The target is an AsnC family transcriptional regulator from Umboniibacter.

Target sequence: MSALDAVDGKILKLLGGDGRMTNKQLAAELGVAPSTALERVKRLEQSGVITGYRCEVDPHKLGAHLQVLVSILLNHHTRDSVMSFLSFLNDHEEVLTSFHTGGDYDVVAHVALADTSQLREWIFDTLTNHPEVKGVQTAVVFG

Starting minibinder sequence: SFYLRITEEEMERIDENFREIFRQLRRELERVEGDEEKQERIRQLRNILMNVQSQIGEAYDAQ

The two are predicted to dock like this:
Amino acid sequence: MSALDAVDGKILKLLGGDGRMTNKQLAAELGVAPSTALERVKRLEQSGVITGYRCEVDPHKLGAHLQVLVSILLNHHTRDSVMSFLSFLNDHEEVLTSFHTGGDYDVVAHVALADTSQLREWIFDTLTNHPEVKGVQTAVVFG
Amino acid sequence: SFYLRITEEEMERIDENFREIFRQLRRELERVEGDEEKQERIRQLRNILMNVQSQIGEAYDAQ
Repeated sequence: MSALDAVDGKILKLLGGDGRMTNKQLAAELGVAPSTALERVKRLEQSGVITGYRCEVDPHKLGAHLQVLVSILLNHHTRDSVMSFLSFLNDHEEVLTSFHTGGDYDVVAHVALADTSQLREWIFDTLTNHPEVKGVQTAVVFG
Repeated sequence: SFYLRITEEEMERIDENFREIFRQLRRELERVEGDEEKQERIRQLRNILMNVQSQIGEAYDAQ
């Protein structure tokens, strides 16, 4: 990856703060022509420095009032087994994000749930009842 | 900031919900007596939920 210059860095900071910023606004903030800003953003996207755009959503506003980090130990630690399990987790809307991790666990997932009743059901159906899950540790997210 | 602040009323409701959940899990363990694999899965679920209950209680006490 080529080194980013100061203009590229400012683009990433501005878009990181407001991904819906128009090209006109971005160019004005950068002090460049709109065509220059457009070309720079396109290059950052095509090179994979910008991997995508997404909206930030407050789970509480959607009725998901309980967030948990779950650390998951699997019976099989091969790359294929872990990647298969990550794919399985990512098919669940309750999973905001997940990671293959080092340390005492194989996977960490950030999960948003409506309440304690859904927590019970989701953990049982998704984790403790899963043949590949050996252990689960939880941490409630407070902020 | 997205920081959970738990009222006394909410804490009482959460405690009541966990008591009902644990009551249901105890009954389920009795229903599946003799099925060691199912009993182990339910015990794991219980332990996970006990840890969540404990963490919420600690956060409430620290407010």

All structures here are computed, and each effect comes from comparing predicted interfaces, with nothing measured.

The first mutant changes Ile56 to Met in the binder's second helix, where the isoleucine rests against target Val140. It is expected to be a much weaker binder than the starting design, which remains the reference, meaning the best design so far. No reliable binding position emerges for it. A compact, branched side chain may fit against this strand of the target better than a long, flexible one.

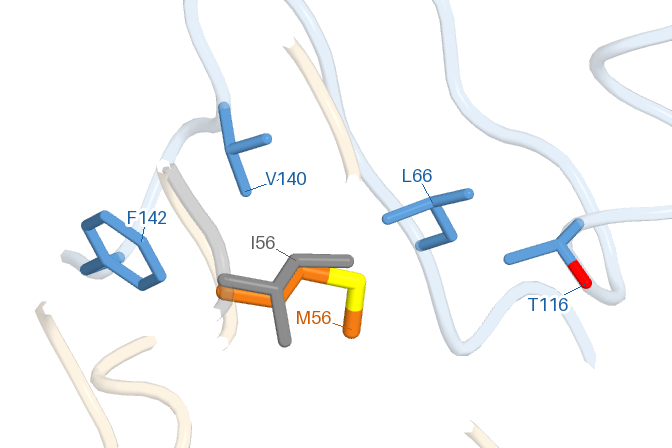
Binder Ile56 to Met, with the old side chain in gray, the new one in orange, and target Leu66, Thr116, Val140 and Phe142 in blue. Each close-up shows one of several predicted models, with close polar atoms joined by dashes; the description keeps to bonds found in a majority of the models.

The next mutant combines Tyr3 to Pro, in the binder's N-terminal loop, with Asn17 to Glu, in its first helix. Tyr3 lies against target Phe142, while Asn17 only grazes target Thr116. Together the substitutions are predicted to stabilize the complex, and both enter the reference. Pro3 has no lasting contact with the target, but Glu17 forms a hydrogen bond to Thr116. The longer reach of glutamate toward that hydroxyl is a plausible reason, although neither substitution is tested alone.

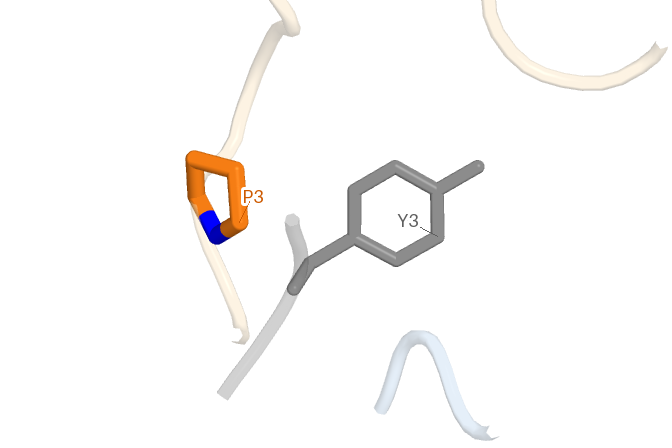
Binder Tyr3 to Pro, with no target residue near enough to be drawn.

Arg41 to Ile and Val52 to Ser both alter the binder's second helix. Arg41 leans on target Asn129 and hydrogen bonds to its backbone, and Val52 sits against target Leu119, Thr138 and Val140. This pair is predicted to destabilize the complex severely and is dropped. The binder adopts a different placement, in which neither new residue keeps hold of the target. Losing a hydrogen bond at one site and putting a hydroxyl into a largely nonpolar patch at the other could both contribute.

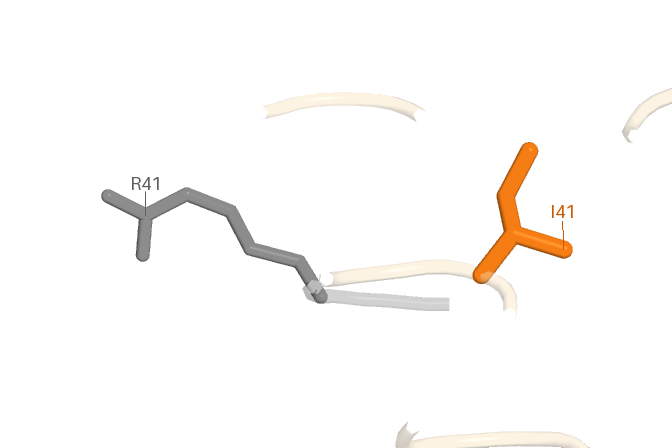
Binder Arg41 to Ile, with no target residue within drawing range.

Binder Arg41 to Lys replaces the same partner of target Asn129, this time alone. Predicted binding is essentially unchanged, so the reference keeps arginine. Lys41 also lies against Asn129 and hydrogen bonds to it, which suggests that one long, positively charged side chain can stand in for the other.

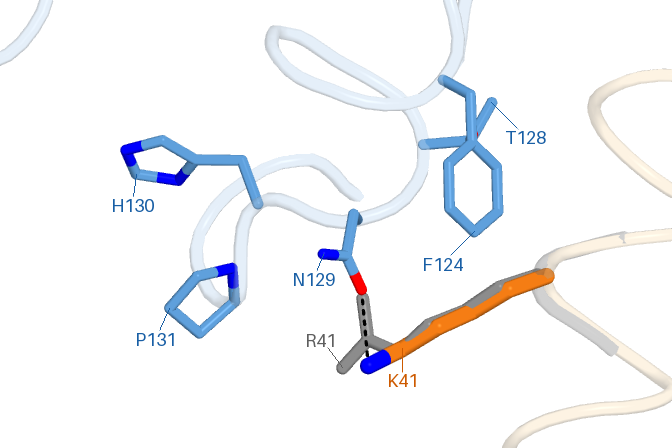
Binder Arg41 to Lys, beside target Phe124, Thr128, Asn129, His130 and Pro131.

Ser1 to Arg comes with Glu17 to Thr. Ser1, at the tip of the binder's N-terminal loop, has no consistent target partner, whereas Glu17 hydrogen bonds to target Thr116. The mutant is expected to be a far weaker binder, and the reference stands. Its placement is too uncertain to assign contacts. Threonine may be too short to reach Thr116, but an effect of the added charge at the terminus cannot be excluded.

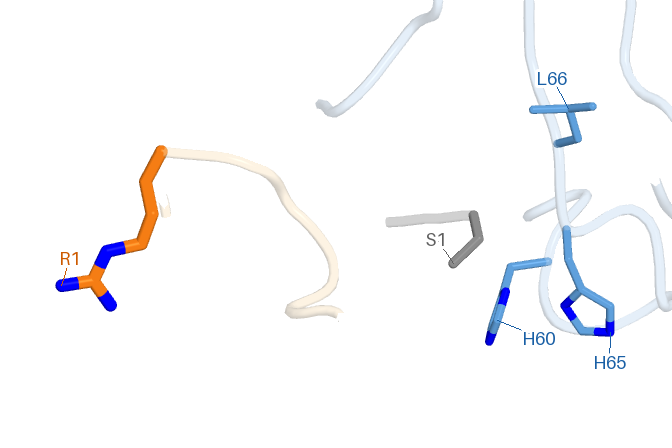
Binder Ser1 to Arg, shown with target His60, His65 and Leu66.

Another mutant changes one residue in each binder helix, Leu25 to Val and Gln55 to Glu. Leu25 just brushes target Arg120. Gln55 hydrogen bonds to the backbone of target Thr138 and Val140 and also rests on Val140. The changes are predicted to destabilize the complex greatly, and neither is kept. No dependable arrangement of the two chains is found. A glutamine amide can both donate and accept hydrogen bonds along a strand's backbone, while charged glutamate can only accept, which may explain the loss. The share due to Val25 is unknown.

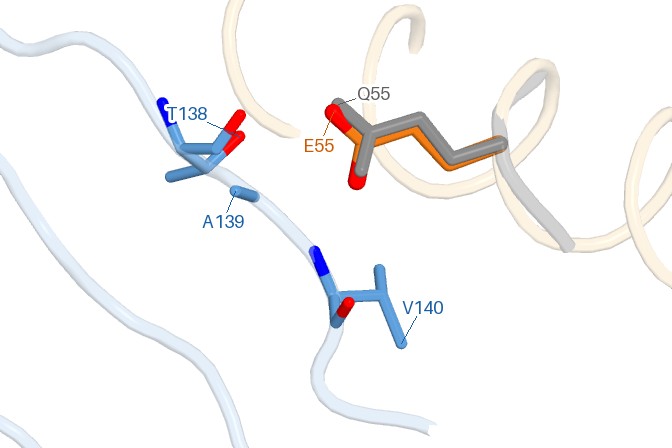
Binder Gln55 to Glu, next to target Thr138, Ala139 and Val140.

Phe2 to His alters a binder loop residue that has no persistent target contact in the current reference. The mutant is expected to be neither a stronger nor a weaker binder, and phenylalanine stays. His2 makes only glancing contact with target Phe142, so in this setting neither ring appears to contribute much.

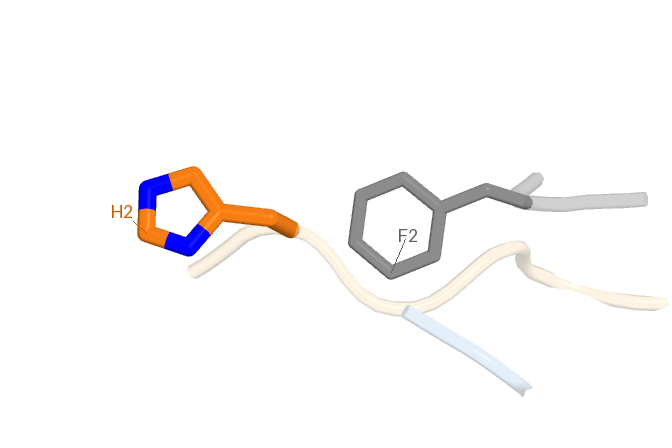
Binder Phe2 to His, with no target residue close enough to show.

Leu45 to Gln and Gln55 to Met exchange polar and nonpolar character at two points on the binder's second helix. Leu45 nestles against target Ile123 and Phe124, and Gln55 bonds to the backbone of target Thr138 and Val140. The result is expected to be a much weaker binder and is set aside. It cannot be positioned with confidence. Each substitution looks mismatched, since Gln45 brings an amide to a hydrophobic surface and Met55 cannot reproduce the backbone hydrogen bonds, but their costs cannot be separated.

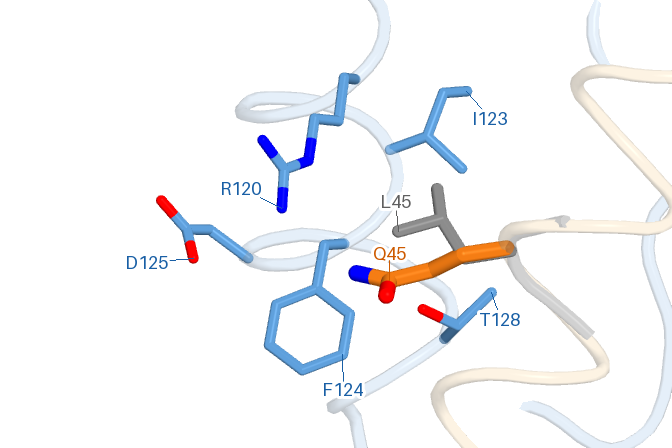
Binder Leu45 to Gln, with target Arg120, Ile123, Phe124, Asp125 and Thr128.

Binder Arg41 to Tyr puts an aromatic ring where arginine touches target Asn129 and bonds to its backbone. This single substitution is predicted to destabilize the complex sharply, leaving the reference as it is. No trustworthy contacts can be read from the mutant. Since lysine is tolerated here, a likely explanation is that a broad, rigid ring cannot adapt to the surface as a flexible chain can.

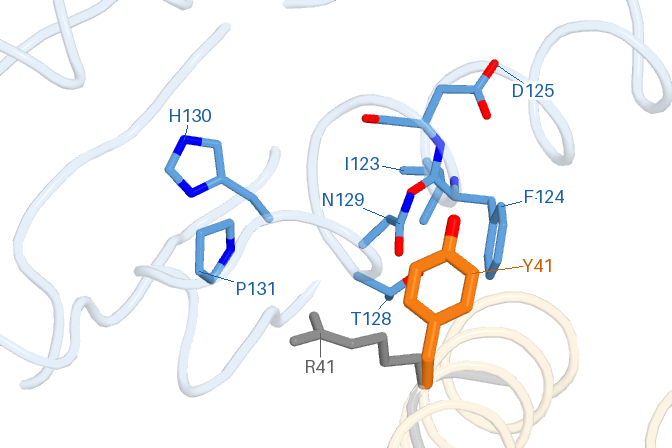
Binder Arg41 to Tyr, among target residues including Phe124, Thr128, Asn129 and Pro131.

Leu25 to Lys is paired with Leu49 to Ala. Binder Leu25 has only marginal contact with target Arg120, whereas Leu49, in the second helix, presses on target Leu119 and Arg120. A far weaker binder is expected, so both leucines stay. The mutant has no well-defined position on the target. Alanine probably leaves a gap in the hydrophobic contact, and Lys25 may also be repelled by the positive charge of Arg120.

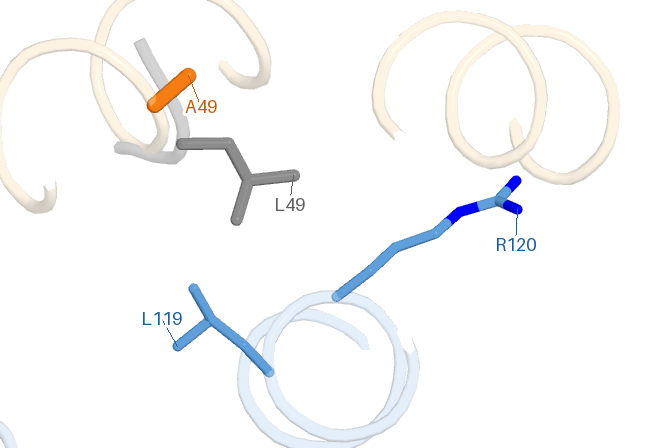
Binder Leu49 to Ala, opposite target Leu119 and Arg120.

Asn51 to Leu and Val52 to Tyr change neighbors in the binder's second helix. Asn51 hydrogen bonds to both the backbone and the side chain of target Thr138, and Val52 contacts target Leu119, Thr138 and Val140. The combination is predicted to destabilize the complex heavily and is not adopted. How it would sit on the target is unresolved. The leucine side chain cannot form those hydrogen bonds, and tyrosine may be too bulky for the space valine occupies. Either could be responsible.

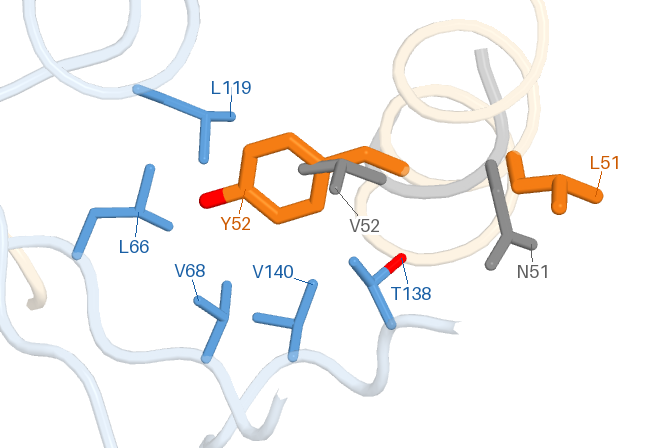
Binder Asn51 to Leu and Val52 to Tyr, with target Leu66, Val68, Leu119, Thr138 and Val140.

In the next mutant, binder Arg41 to Asn accompanies Leu49 to Ile. The arginine engages target Asn129, and the leucine lies on target Leu119 and Arg120. This is expected to be a weaker binder, and the reference is retained. Asn41 touches target Thr128 and hydrogen bonds to Asn129, while Ile49 keeps the partners of the leucine. Binder Phe2 and Ile42 also settle against target Leu66 and Phe124, respectively. These contacts do not explain the decline.

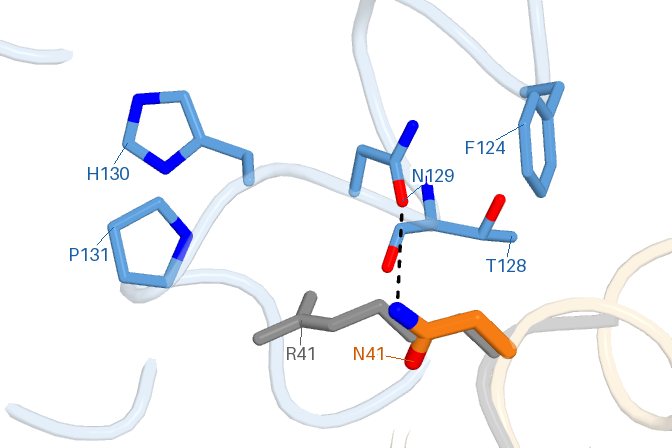
Binder Arg41 to Asn, near target Phe124, Thr128, Asn129, His130 and Pro131.

Ile42 to Met lengthens a side chain in the binder's second helix that only skims target Phe124. The predicted stability of the complex stays about the same, and the substitution is not carried forward. Met42 does make fuller contact with Phe124. That gain may be too peripheral to matter, or may be offset by the cost of ordering a flexible side chain.

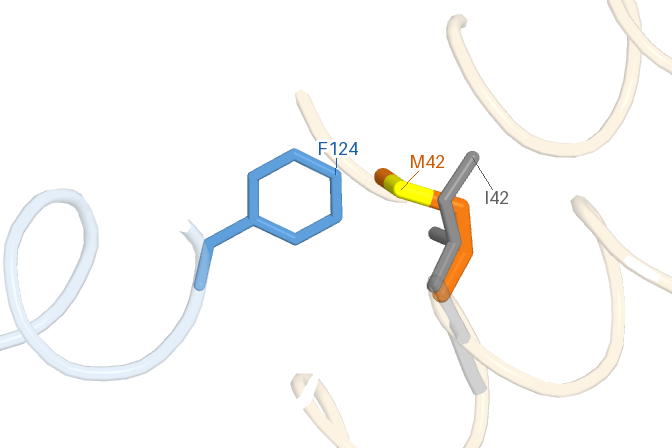
Binder Ile42 to Met, alongside target Phe124.

Binder Arg41 to Pro places a small ring in the second helix, at the residue that rests on target Asn129 and bonds to its backbone. The mutant is expected to be a stronger binder and becomes the reference. Pro41 fits against target Thr128 and Asn129, and its backbone hydrogen bonds to Thr128. Further along, binder Ile48 gains contact with target Thr138. Proline often disrupts helices, but here its compact shape and restricted backbone may let the helix sit closely against the target.

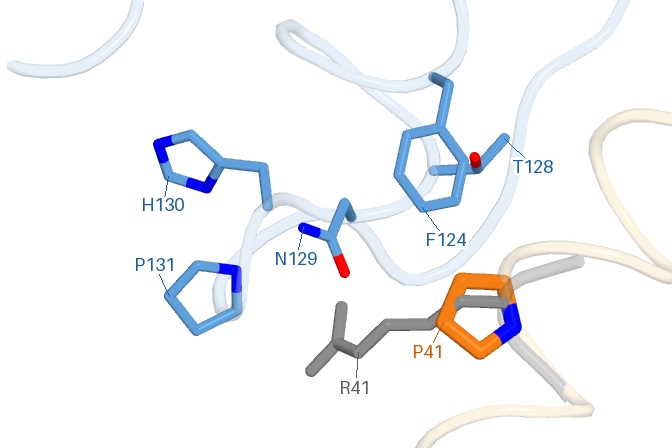
Binder Arg41 to Pro, with target Phe124, Thr128, Asn129, His130 and Pro131.

Gln44 to Met and Val52 to Ile follow on the same binder helix. Gln44 touches target Thr128 and hydrogen bonds to the backbone of target Lys134, while Val52 now contacts target Leu119 and Val140. The pair is predicted to stabilize the complex, and both join the reference. Met44 stays on Thr128 without the hydrogen bond, and Ile52 reaches target Thr138 as well as Leu119 and Val140. Binder Phe2 also gains contact with Val140. The extra carbon of isoleucine may fill the site more completely, though the benefit cannot be assigned to either substitution alone.

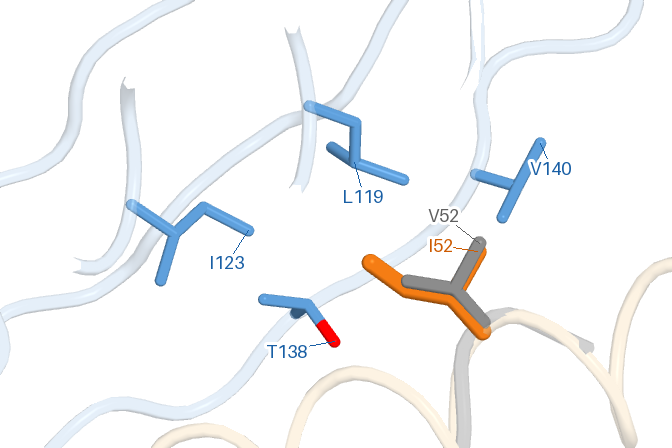
Binder Val52 to Ile, facing target Leu119, Ile123, Thr138 and Val140.

Phe2 to Thr returns to the binder's N-terminal loop, where the phenylalanine now lies against target Leu66, Val140 and Phe142. The mutant is expected to be a much weaker binder, so Phe2 is kept. No convincing bound arrangement remains. A small, polar threonine probably cannot cover this hydrophobic patch. The earlier tolerance of histidine is compatible with that reading, because histidine retains a ring and Phe2 was not steadily engaged in the reference of that time.

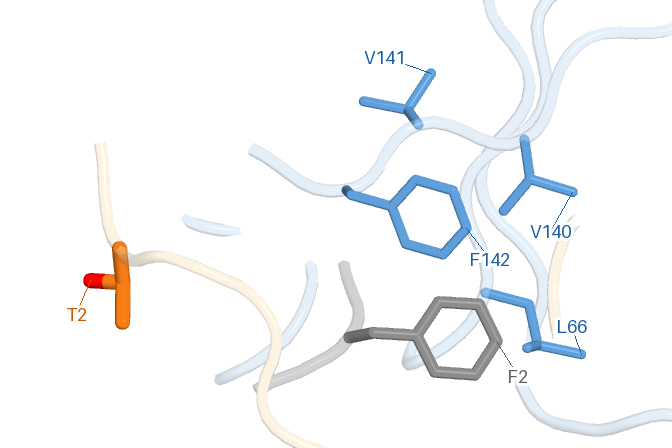
Binder Phe2 to Thr, beside target Leu66, Val140, Val141 and Phe142.

Glu28 to Gln, in the binder's first helix, is combined with Pro41 to Ser. Glu28 lightly touches target Arg120, and Pro41 sits on target Thr128 and Asn129 with a backbone hydrogen bond to Thr128. These substitutions are predicted to destabilize the complex and are left out. Gln28 hydrogen bonds to Arg120, Ser41 bonds to the backbone of Thr128, and binder Leu45 gains contact with Thr128. However, the packing supplied by proline is gone, and binder Phe2 loses target Val140. Those losses may outweigh the new bonds, though the two substitutions are not separated.

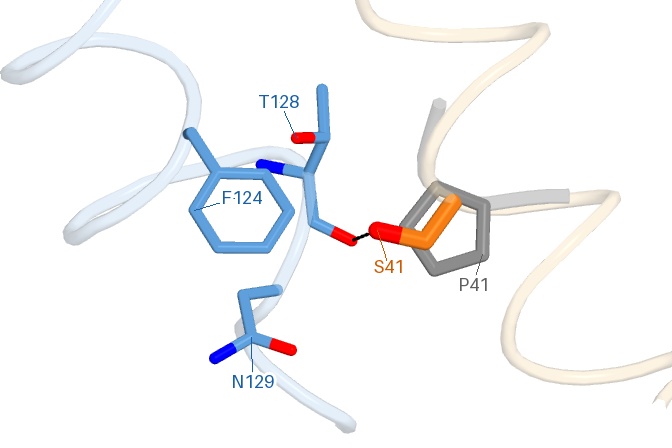
Binder Pro41 to Ser, next to target Phe124, Thr128 and Asn129.

Leu49 to Val and Ile52 to Val each remove one carbon from a binder side chain. Leu49 contacts target Leu119 and Arg120, and Ile52 contacts target Leu119, Thr138 and Val140. A weaker binder is expected, and the reference does not change. Val49 no longer holds a steady contact, Val52 keeps Leu119 and Val140 but loses Thr138, and binder Phe2 comes away from Val140. The shorter side chains seem to underfill the interface, suggesting that reach matters along with hydrophobicity.

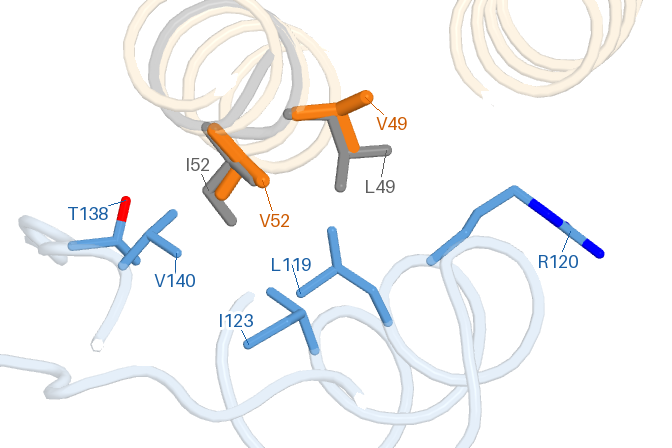
Binder Leu49 to Val and Ile52 to Val, with target Leu119, Arg120, Ile123, Thr138 and Val140.

Glu17 to Gln and Glu28 to Val remove two negative charges from the binder's first helix. Glu17 hydrogen bonds to target Thr116, and Glu28 is just within reach of target Arg120. The pair is predicted to destabilize the complex greatly, so both glutamates remain. The mutant's position on the target is uncertain. Glutamine may be a poorer acceptor for the Thr116 hydroxyl, and valine would give up any attraction to Arg120, but neither effect is isolated.

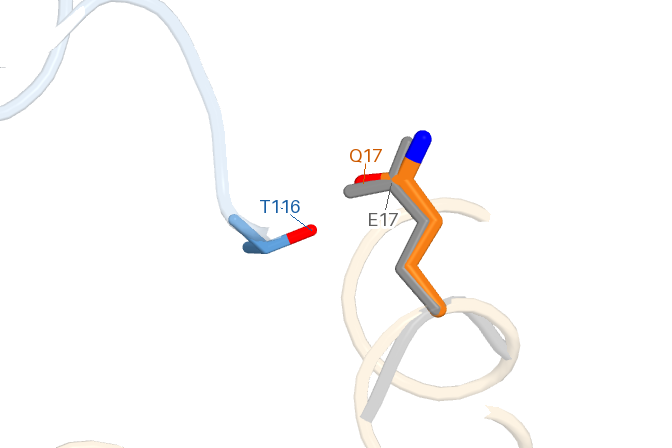
Binder Glu17 to Gln, shown with target Thr116.

The best design overall carries Tyr3 to Pro, Asn17 to Glu, Arg41 to Pro, Gln44 to Met and Val52 to Ile. It is expected to be a much stronger binder than the starting design, and its interface is predicted with confidence.

Final minibinder sequence: SFPLRITEEEMERIDEEFREIFRQLRRELERVEGDEEKQEPIRMLRNILMNIQSQIGEAYDAQ

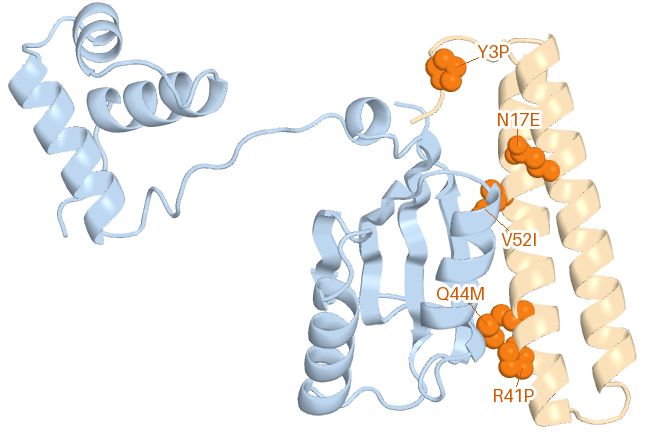
The whole final complex, with the target in pale blue, the binder in pale orange, and side chains that differ from the start as orange spheres.

For this target, the predictions favor a binder helix with a closely fitted hydrophobic face. Binder Leu45, Ile48, Leu49 and Ile52 cover target Leu119, Arg120, Ile123 and Phe124 on a helix and Val136, Thr138 and Val140 on a strand. Binder Ile56 and Ala59 continue this face over target Val140 and Phe142. Medium-sized aliphatic side chains suit its center, and shape appears to matter, since methionine alone at position 56 is strongly disfavored. At binder position 2, phenylalanine is favored over threonine once the loop lies against target Leu66, Val140 and Phe142.

Around that face, the predictions favor glutamine at binder position 55 to bond with the target strand's backbone, and glutamate at 17 to reach target Thr116, on which binder Phe18 and Ile21 also rest. Proline is the best residue tried at binder position 41, against target Thr128 and Asn129, with binder Met44 also touching Thr128. Arginine and lysine do about equally well at 41, while tyrosine is strongly disfavored.

The predictions argue against shrinking the central hydrophobic residues or making them polar, placing a large ring at binder position 52, and removing the amides at 51 and 55 or the negative charges at 17 and 28. These cautions come from paired substitutions, so they are less certain for any one position. They also give little support to adding contacts for their own sake, since several mutants gain a contact without any predicted gain in binding.